Interviewer: A tryptophan in a loop, between a helix and a strand, stands out at this site on RraB, the ribonuclease E inhibitor from Gammaproteobacteria. The starting design is a 77-residue minibinder.

The target sequence is MNIRTFLLGLIIANSYAYGADMRDILGKKITLDSLNEMFQNIKNETSWNISGPMLWGYFFTHHEPQKLEQAAEVLIKQGYKYVDIYLSDKDDPNEPDIYWLHVEKVEIHSPKTLDKRNDELYIFANKYALDSYDGMDVGPVKQ

The binder starts as MDNLEAARERFLAEGDDGSAALRDSALADPDTRIRLRQEGDVRIYILLIPTDTPLKVEIIIFVTDDDVTGELRETVR

Backbone model:
């Protein structure tokens, strides 16, 4: 085997590894680039100290609300506060029902630490067979 | 040059004066929330505006690689 053949094989293997990353396996949709954009927009458009303690909300979906209740019990033990489970609004009544779980936690994040938190929550949704982890919100800590 | 304008459009709804004033007032309120979702190729920012009433008010911004659009959504709970 010559060095040219070895290098060509390495390129092909690298391409396959990239195409099968954790994003495809876990259904990850929110990227670090999106989080960088979010933090920059918040810094530019609000007076919030986005890099300090903030109230972060996290959202999951499932078609059976009982699964979300079970997931909420686990998340509470992990230090999240339960906020609500609610039925999603439908524009088309023929669409299936989708329920949302909302939990929250006071945390300090950068885009990178939030991306790691999102990875944990994508993994959580997969482990408990939820339909999705579907994003986060943020606001000031309430007094 | 175009990156600065695109970034500004990615976050902000195109403003009429009323929407801009509502956004600015809401962003000062500690009960205001900014939410990020991803739906297909669309990033969705949701500015949830607190009210004293049963009225739910949201500014929703849809961002793609090529476009930024927005709407004001009002719902009675």
């Amino acid at each position: 085997m010559n060095i040219r053949t070895f290098l060509l094989g390495l390129i092909i293997a690298n391409s396959y590894a990239y195409g099968a990353d954790m994003r495809d396996i876990l259904g990850k949709k929110i990227t670090l680039d999106s989080l960088n954009e979010m933090f920059q927009n918040i810094k530019n458009e609000t007076s919030w100290n986005i890099s300090g303690p903030m109230l972060w909300g996290y959202f999951f979906t499932h078609h059976e609300p009982q699964k979300l209740e079970q997931a909420a019990e686990v998340l509470i033990k992990q230090g999240y506060k339960y906020v609500d489970i609610y039925l999603s609004d439908k524009d088309d009544p023929n669409e299936p029902d989708i329920y949302w779980l909302h939990v929250e936690k006071v945390e300090i994040h950068s885009p990178k630490t939030l991306d790691k938190r999102n990875d944990e929550l994508y993994i959580f949704a997969n482990k408990y067979a939820l339909d999705s982890y579907d994003g986060m919100d943020v606001g000031p800590v309430k007094q | 040059m175009d990156n600065l304008e695109a970034a500004r459009e990615r976050f902000l709804a195109e403003g009429d004066d009323g929407s801009a004033a509502l956004r600015d007032s809401a962003l000062a309120d500690p009960d205001t929330r900014i939410r990020l979702r991803q739906e297909g190729d669309v990033r969705i920012y949701i500015l949830l505006i607190p009210t004293d009433t049963p009225l739910k008010v949201e500014i929703i911004i849809f961002v793609t690689d090529d476009d930024v659009t927005g709407e004001l959504r009002e719902t009675v709970r």

How do they meet?

Designer: That tryptophan is the target's Trp48, and binder Ile34 rests against it. The binder's first strand runs alongside the target's Met136 to Val138, making backbone hydrogen bonds, while its second strand faces a target helix bearing Glu37 and Met38. Every structure and binding effect here comes from computation, not experiment.

Interviewer: The first round tries F11L. What happens?

Designer: It is predicted to be neutral. Position 11, in the binder's first helix, has no lasting contact with the target as either phenylalanine or leucine. The starting design remains the parent sequence, the best so far, on which each round builds.

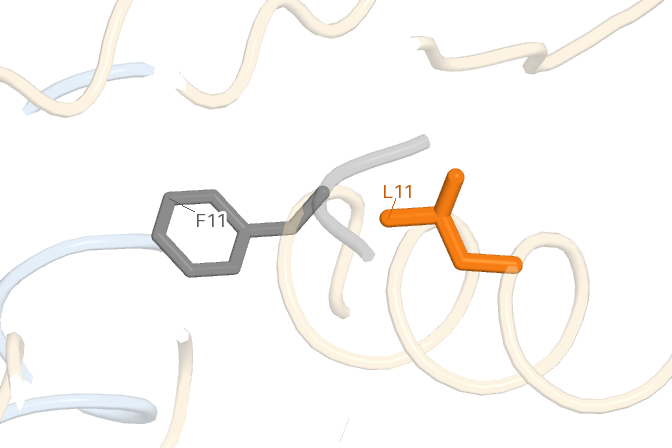
F11L, with the old binder overlaid on the new pose, the old side chain gray and the new orange; target residues, blue in close-ups, are too distant to appear. In every panel, a dashed line is a polar contact in that particular model; a bond that most other predictions lack is treated as absent in the text.

Interviewer: And A6R+L36I?

Designer: Predicted binding is much weaker. Binder position 6 stays off the target. Ile36, in the first strand, keeps leucine's contacts with target Ser34 and Met38, but binder Tyr45 loses its hydrogen bond to the Met38 backbone. The branched isoleucine may fit differently, though neither substitution is tested alone.

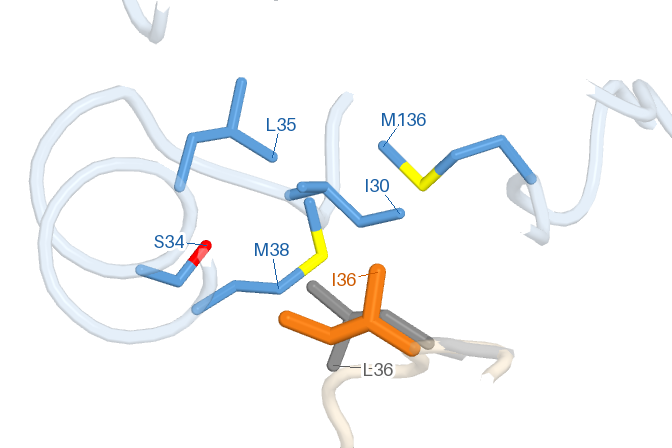
L36I among target Ser34, Met38 and Met136.

Interviewer: What about R10K+R37A?

Designer: The pair is predicted to be harmless, with no gain to keep. Binder position 10 is away from the interface. Alanine at 37 gives up arginine's packing on target Trp100 and its salt bridge to Asp134, but binder Arg35 picks up a bridge to Asp134, which may compensate.

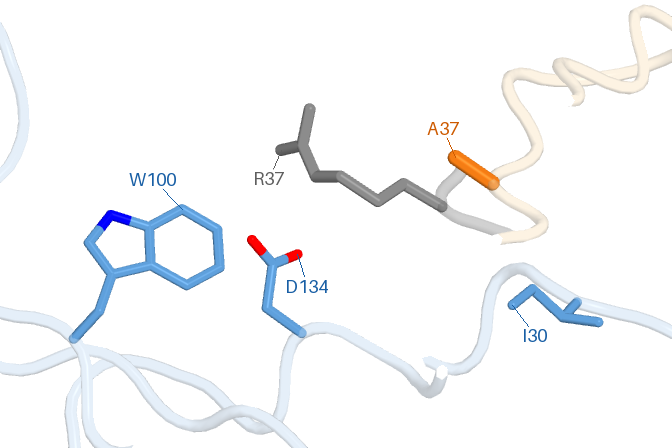
R37A with target Ile30, Trp100 and Asp134.

Interviewer: How does R10Y+F11T do?

Designer: It comes out level in the prediction. The pose shifts, but neither first-helix position engages the target before or after. The parent sequence stays.

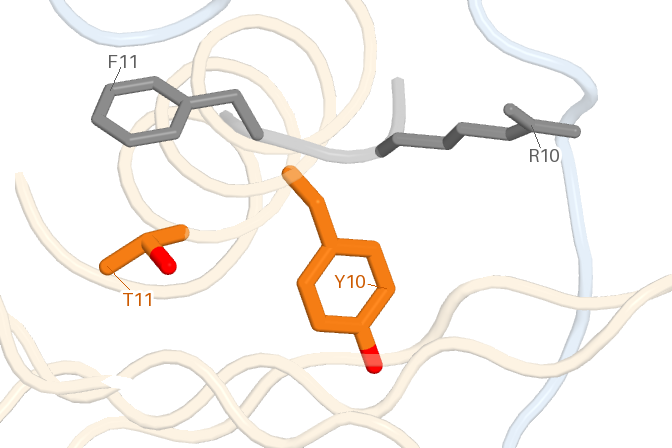
R10Y+F11T, with the old binder overlaid on the new pose and no target residue in range.

Interviewer: And I34N+R43L?

Designer: This is predicted to be strongly deleterious, and the pose moves. Binder Asn34 keeps the backbone bond to target Val138, but sets a polar amide against hydrophobic Ile42 and Trp48. In the second strand, Leu43 cannot make arginine's salt bridge to target Glu37, and binder Tyr45 loses its hydrogen bond to that glutamate. Either substitution could be responsible.

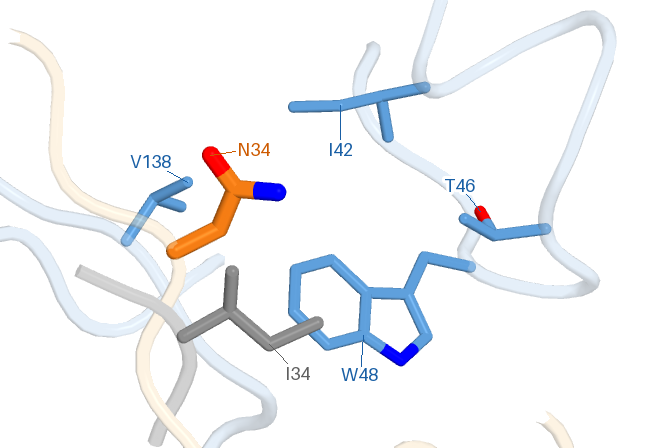
I34N beside target Ile42, Trp48 and Val138.

Interviewer: What does E5A+E71V do?

Designer: Predicted binding is stronger, and this becomes the parent sequence. Ala5, in the binder's first helix, only grazes target Glu45, and position 71, in the fourth strand, stays clear. Binder Asp2 now lies against Glu45 despite their like charges, and Asn3 hydrogen-bonds to target Glu37. Removing negative charge may help the binder approach this acidic helix, but the credit belongs to the pair.

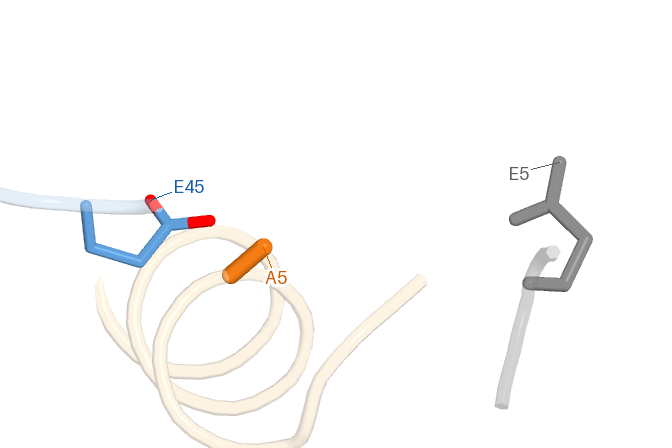
E5A near target Glu45, with the old binder overlaid on the new pose.

Interviewer: Where does L27F+R37P land?

Designer: Far behind in the prediction. Phe27, in the binder's second helix, keeps leucine's contact with target Thr46 and adds packing on Trp48. Pro37 loses the salt bridge to target Asp134. Since alanine there was tolerated, I suspect proline, which lacks a backbone amide hydrogen, disturbs the strand, though the phenylalanine could also contribute.

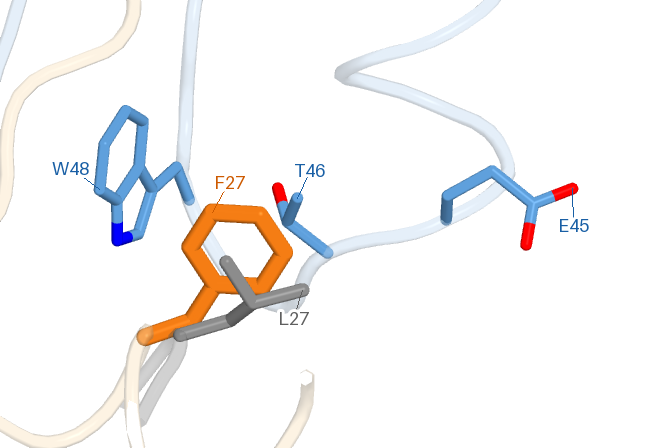
L27F with target Glu45, Thr46 and Trp48.

Interviewer: And D2Q+R33W?

Designer: It is predicted to be very harmful. Binder Arg33 lies across target Leu55 and Asp137 to Gly139, forming a salt bridge with Asp137 and a hydrogen bond to the Leu55 backbone. Tryptophan covers the same surface but makes neither polar link. Binder Gln2 also leaves the target's Asn41, Asn44 and Glu45, so the loss may come from both places.

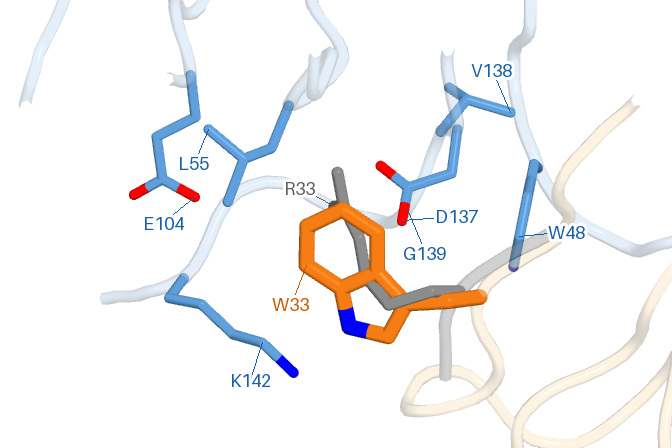
R33W against target Leu55, Asp137, Val138 and Gly139.

Interviewer: What comes of R8I+L36Q?

Designer: Weaker predicted binding. Isoleucine in the binder's first helix removes Arg8's salt bridge to target Glu45. Gln36 gains a hydrogen bond to target Ser34, but puts a polar group against Met38 and Met136, which probably suit leucine better. The two effects cannot be separated.

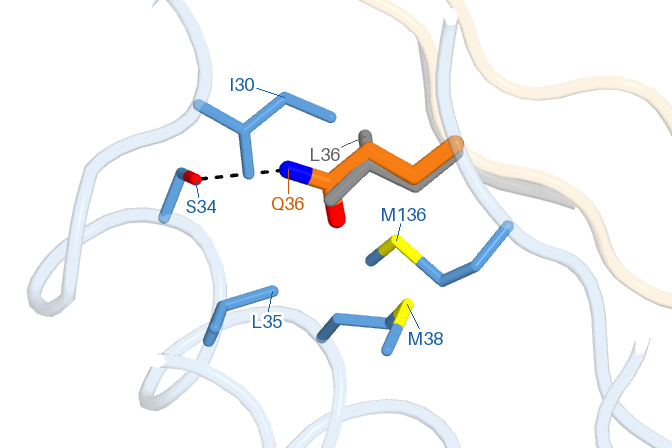
L36Q among target Ser34, Met38 and Met136.

Interviewer: How about I34R+R37E?

Designer: It falls far behind in the prediction, with no reliable pose from which to read new contacts. Binder Ile34 had sat against target Ile42 and Trp48, an awkward place for a charge. Glutamate at 37 would face target Asp134, turning attraction into repulsion. Both explanations are inferences from the parent sequence's structure.

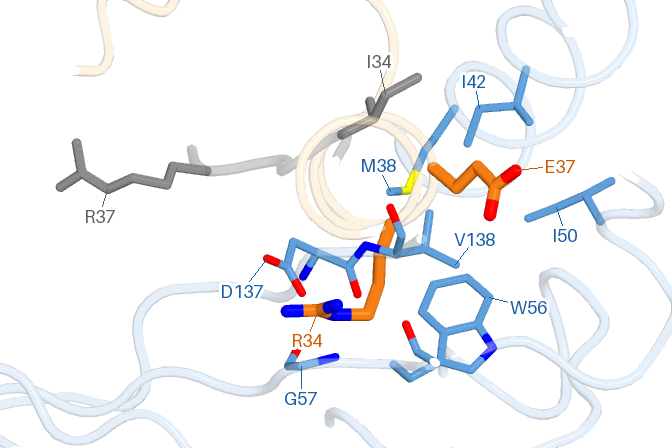
I34R+R37E overlaid on the earlier pose, with target residues including Met38, Ile42 and Val138.

Interviewer: And Q38F by itself?

Designer: That is predicted to be severely deleterious, and again the binder finds no convincing placement. Its Gln38, in the first strand, had touched target Lys29 and Ile30 and hydrogen-bonded to Ser34. A rigid, nonpolar ring may fit this partly polar spot poorly.

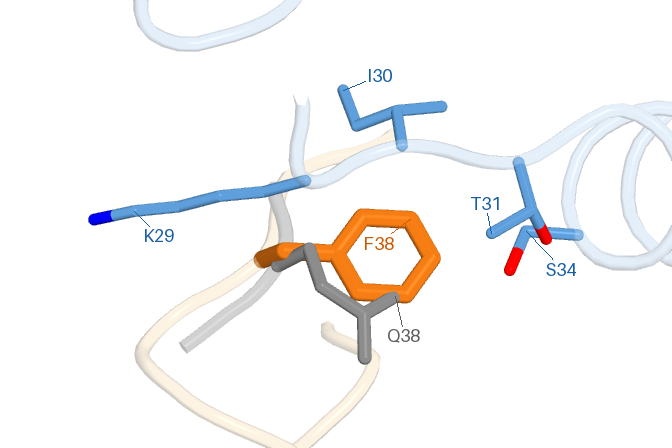
Q38F overlaid on the earlier pose, near target Lys29, Ile30 and Ser34.

Interviewer: What follows from L27S+D65R?

Designer: Predicted binding is far weaker. Binder Leu27 had packed against target Thr46, with a backbone hydrogen bond to Trp48; the small serine merely brushes Ser47. Position 65, in a binder loop, goes from skimming target Glu37 to no steady contact. Lost packing is a plausible cause, but is not isolated.

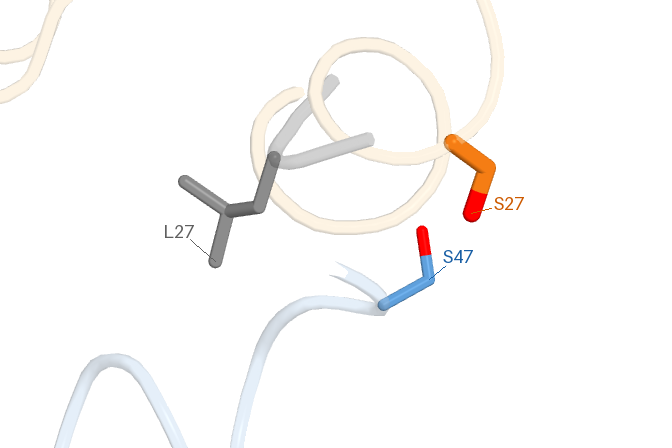
L27S near target Ser47, with the old binder overlaid on the new pose.

Interviewer: And P30W?

Designer: It is predicted to be harmful. In this binder loop, proline scarcely reaches target Pro140, whereas tryptophan lies against both Pro140 and Lys142. Binder Gln38 loses its hydrogen bond to target Ser34. The added contact doesn't pay, perhaps because proline helps shape the loop leading into the first strand.

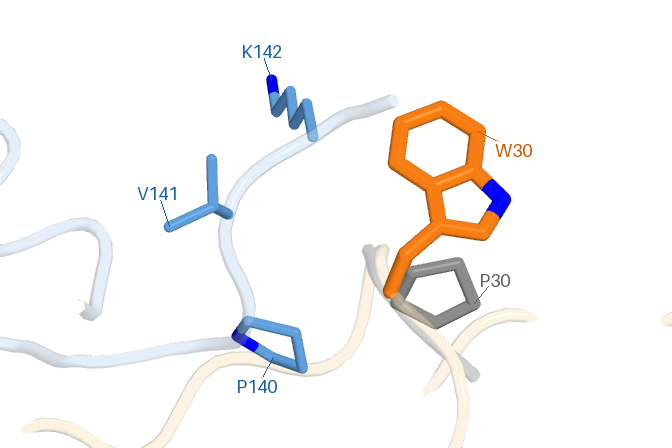
P30W beside target Pro140, Val141 and Lys142.

Interviewer: How does Q38D+V63I fare?

Designer: It comes out far behind in the prediction. Binder Asp38 keeps glutamine's contacts with target Lys29, Ile30 and Ser34, while third-strand position 63 loses only a glancing touch on target Glu37. Those contacts explain little. Elsewhere, binder Leu36 loses its backbone bond to target Met136, and Asn3 its bond to Glu37. Extra negative charge may be unwelcome here.

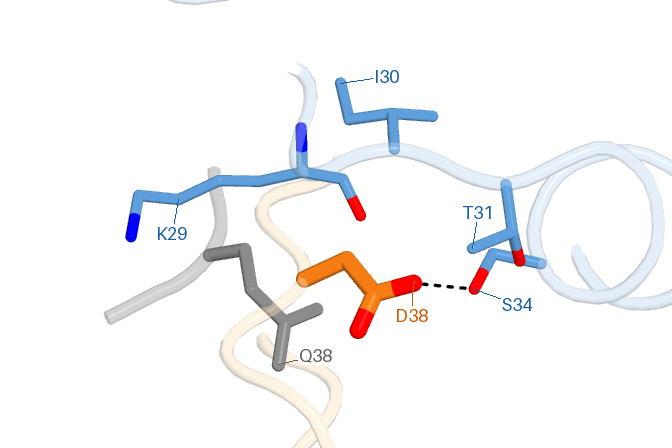
Q38D with target Lys29, Ile30 and Ser34.

Interviewer: What about D2T+N3T?

Designer: The pair is predicted to be beneficial and joins the parent sequence. At the binder's amino terminus, Thr2 hydrogen-bonds to target Glu45, where aspartate had placed a like charge. Thr3 keeps a hydrogen bond to target Glu37, and the backbones of binder Thr3 and Leu4 bond to target Asn41. Small, uncharged hydroxyl side chains seem to suit this acidic helix, although their separate contributions are unknown.

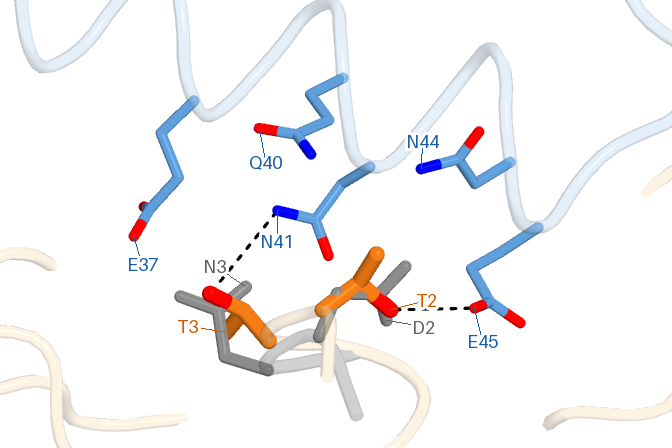
D2T+N3T along target Glu37, Asn41, Asn44 and Glu45.

Interviewer: And V76P?

Designer: It comes out ahead in the prediction and is carried forward. Position 76, in the binder's fourth strand, has no steady target contact either way, so the effect is presumably indirect. Binder Arg23 takes over from Arg8 in bridging to target Glu45, and binder Tyr45 regains a hydrogen bond to target Asn41, while Leu27 loses its backbone bond to Trp48. These exchanges don't clearly explain the gain.

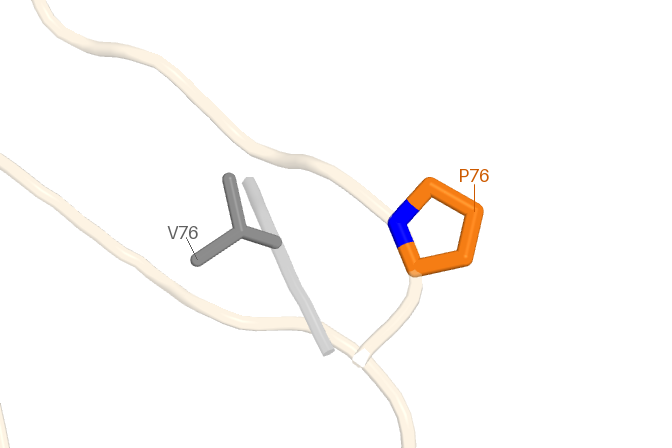
V76P, with the old binder overlaid on the new pose and no target residue in range.

Interviewer: What happens with D17P+A26G?

Designer: Predicted binding is much weaker, so the parent sequence stands. Both positions are in the binder's second helix. Position 17 stays off the target and Gly26 only grazes target Glu45, but binder Arg23 loses its salt bridge to that residue. Proline and glycine can each destabilize a helix, which may be the cause.

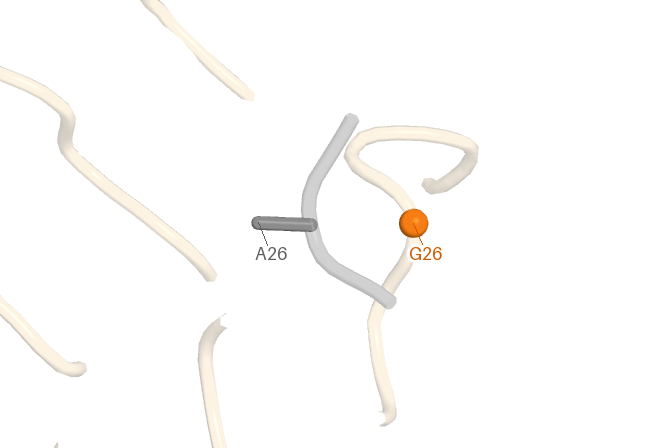
A26G near target Glu45, with the old binder overlaid on the new pose.

Interviewer: Which design is best overall?

Designer: The one carrying D2T+N3T+E5A+E71V+V76P. Its predicted binding is much stronger than the starting design's, and its interface is modelled with confidence.

Its sequence is MTTLAAARERFLAEGDDGSAALRDSALADPDTRIRLRQEGDVRIYILLIPTDTPLKVEIIIFVTDDDVTGVLRETPR

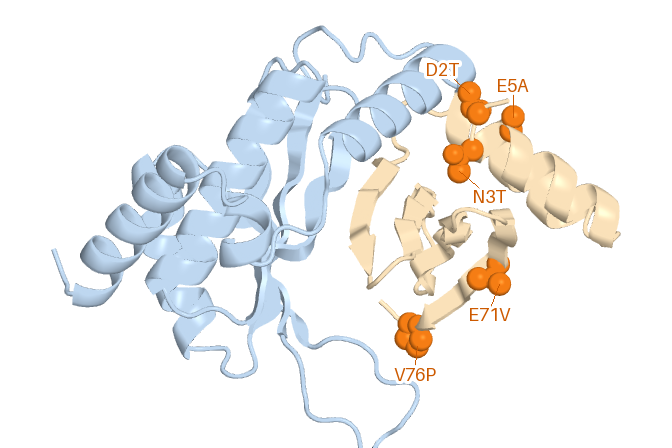
The whole final complex, with the target pale blue, the binder pale orange and side chains that differ from the start as orange spheres.

Interviewer: So what does this target want from a binder?

Designer: The predictions favor an intact first strand paired with target Met136 and Val138. Along it, they favor arginine at binder position 33 for target Asp137, isoleucine at 34 against Trp48, leucine at 36 against Met38 and Met136, and glutamine at 38 near Lys29. Binder Arg37 can give way to alanine, apparently with Arg35 covering for it.

Facing the target's acidic helix, they favor threonines at binder positions 2 and 3, Arg43 and Tyr45 for target Glu37, and Arg23 for target Glu45, with binder Leu27 resting on target Thr46. Binder positions 10 and 11 are tolerant, and proline helps at 76.

They disfavor aromatic replacements at binder positions 30 and 38. With less certainty, because the substitutions come in pairs, they also disfavor polar side chains at 34 and 36, acidic ones facing the target's carboxylates, and backbone-disrupting residues in the first strand or second helix.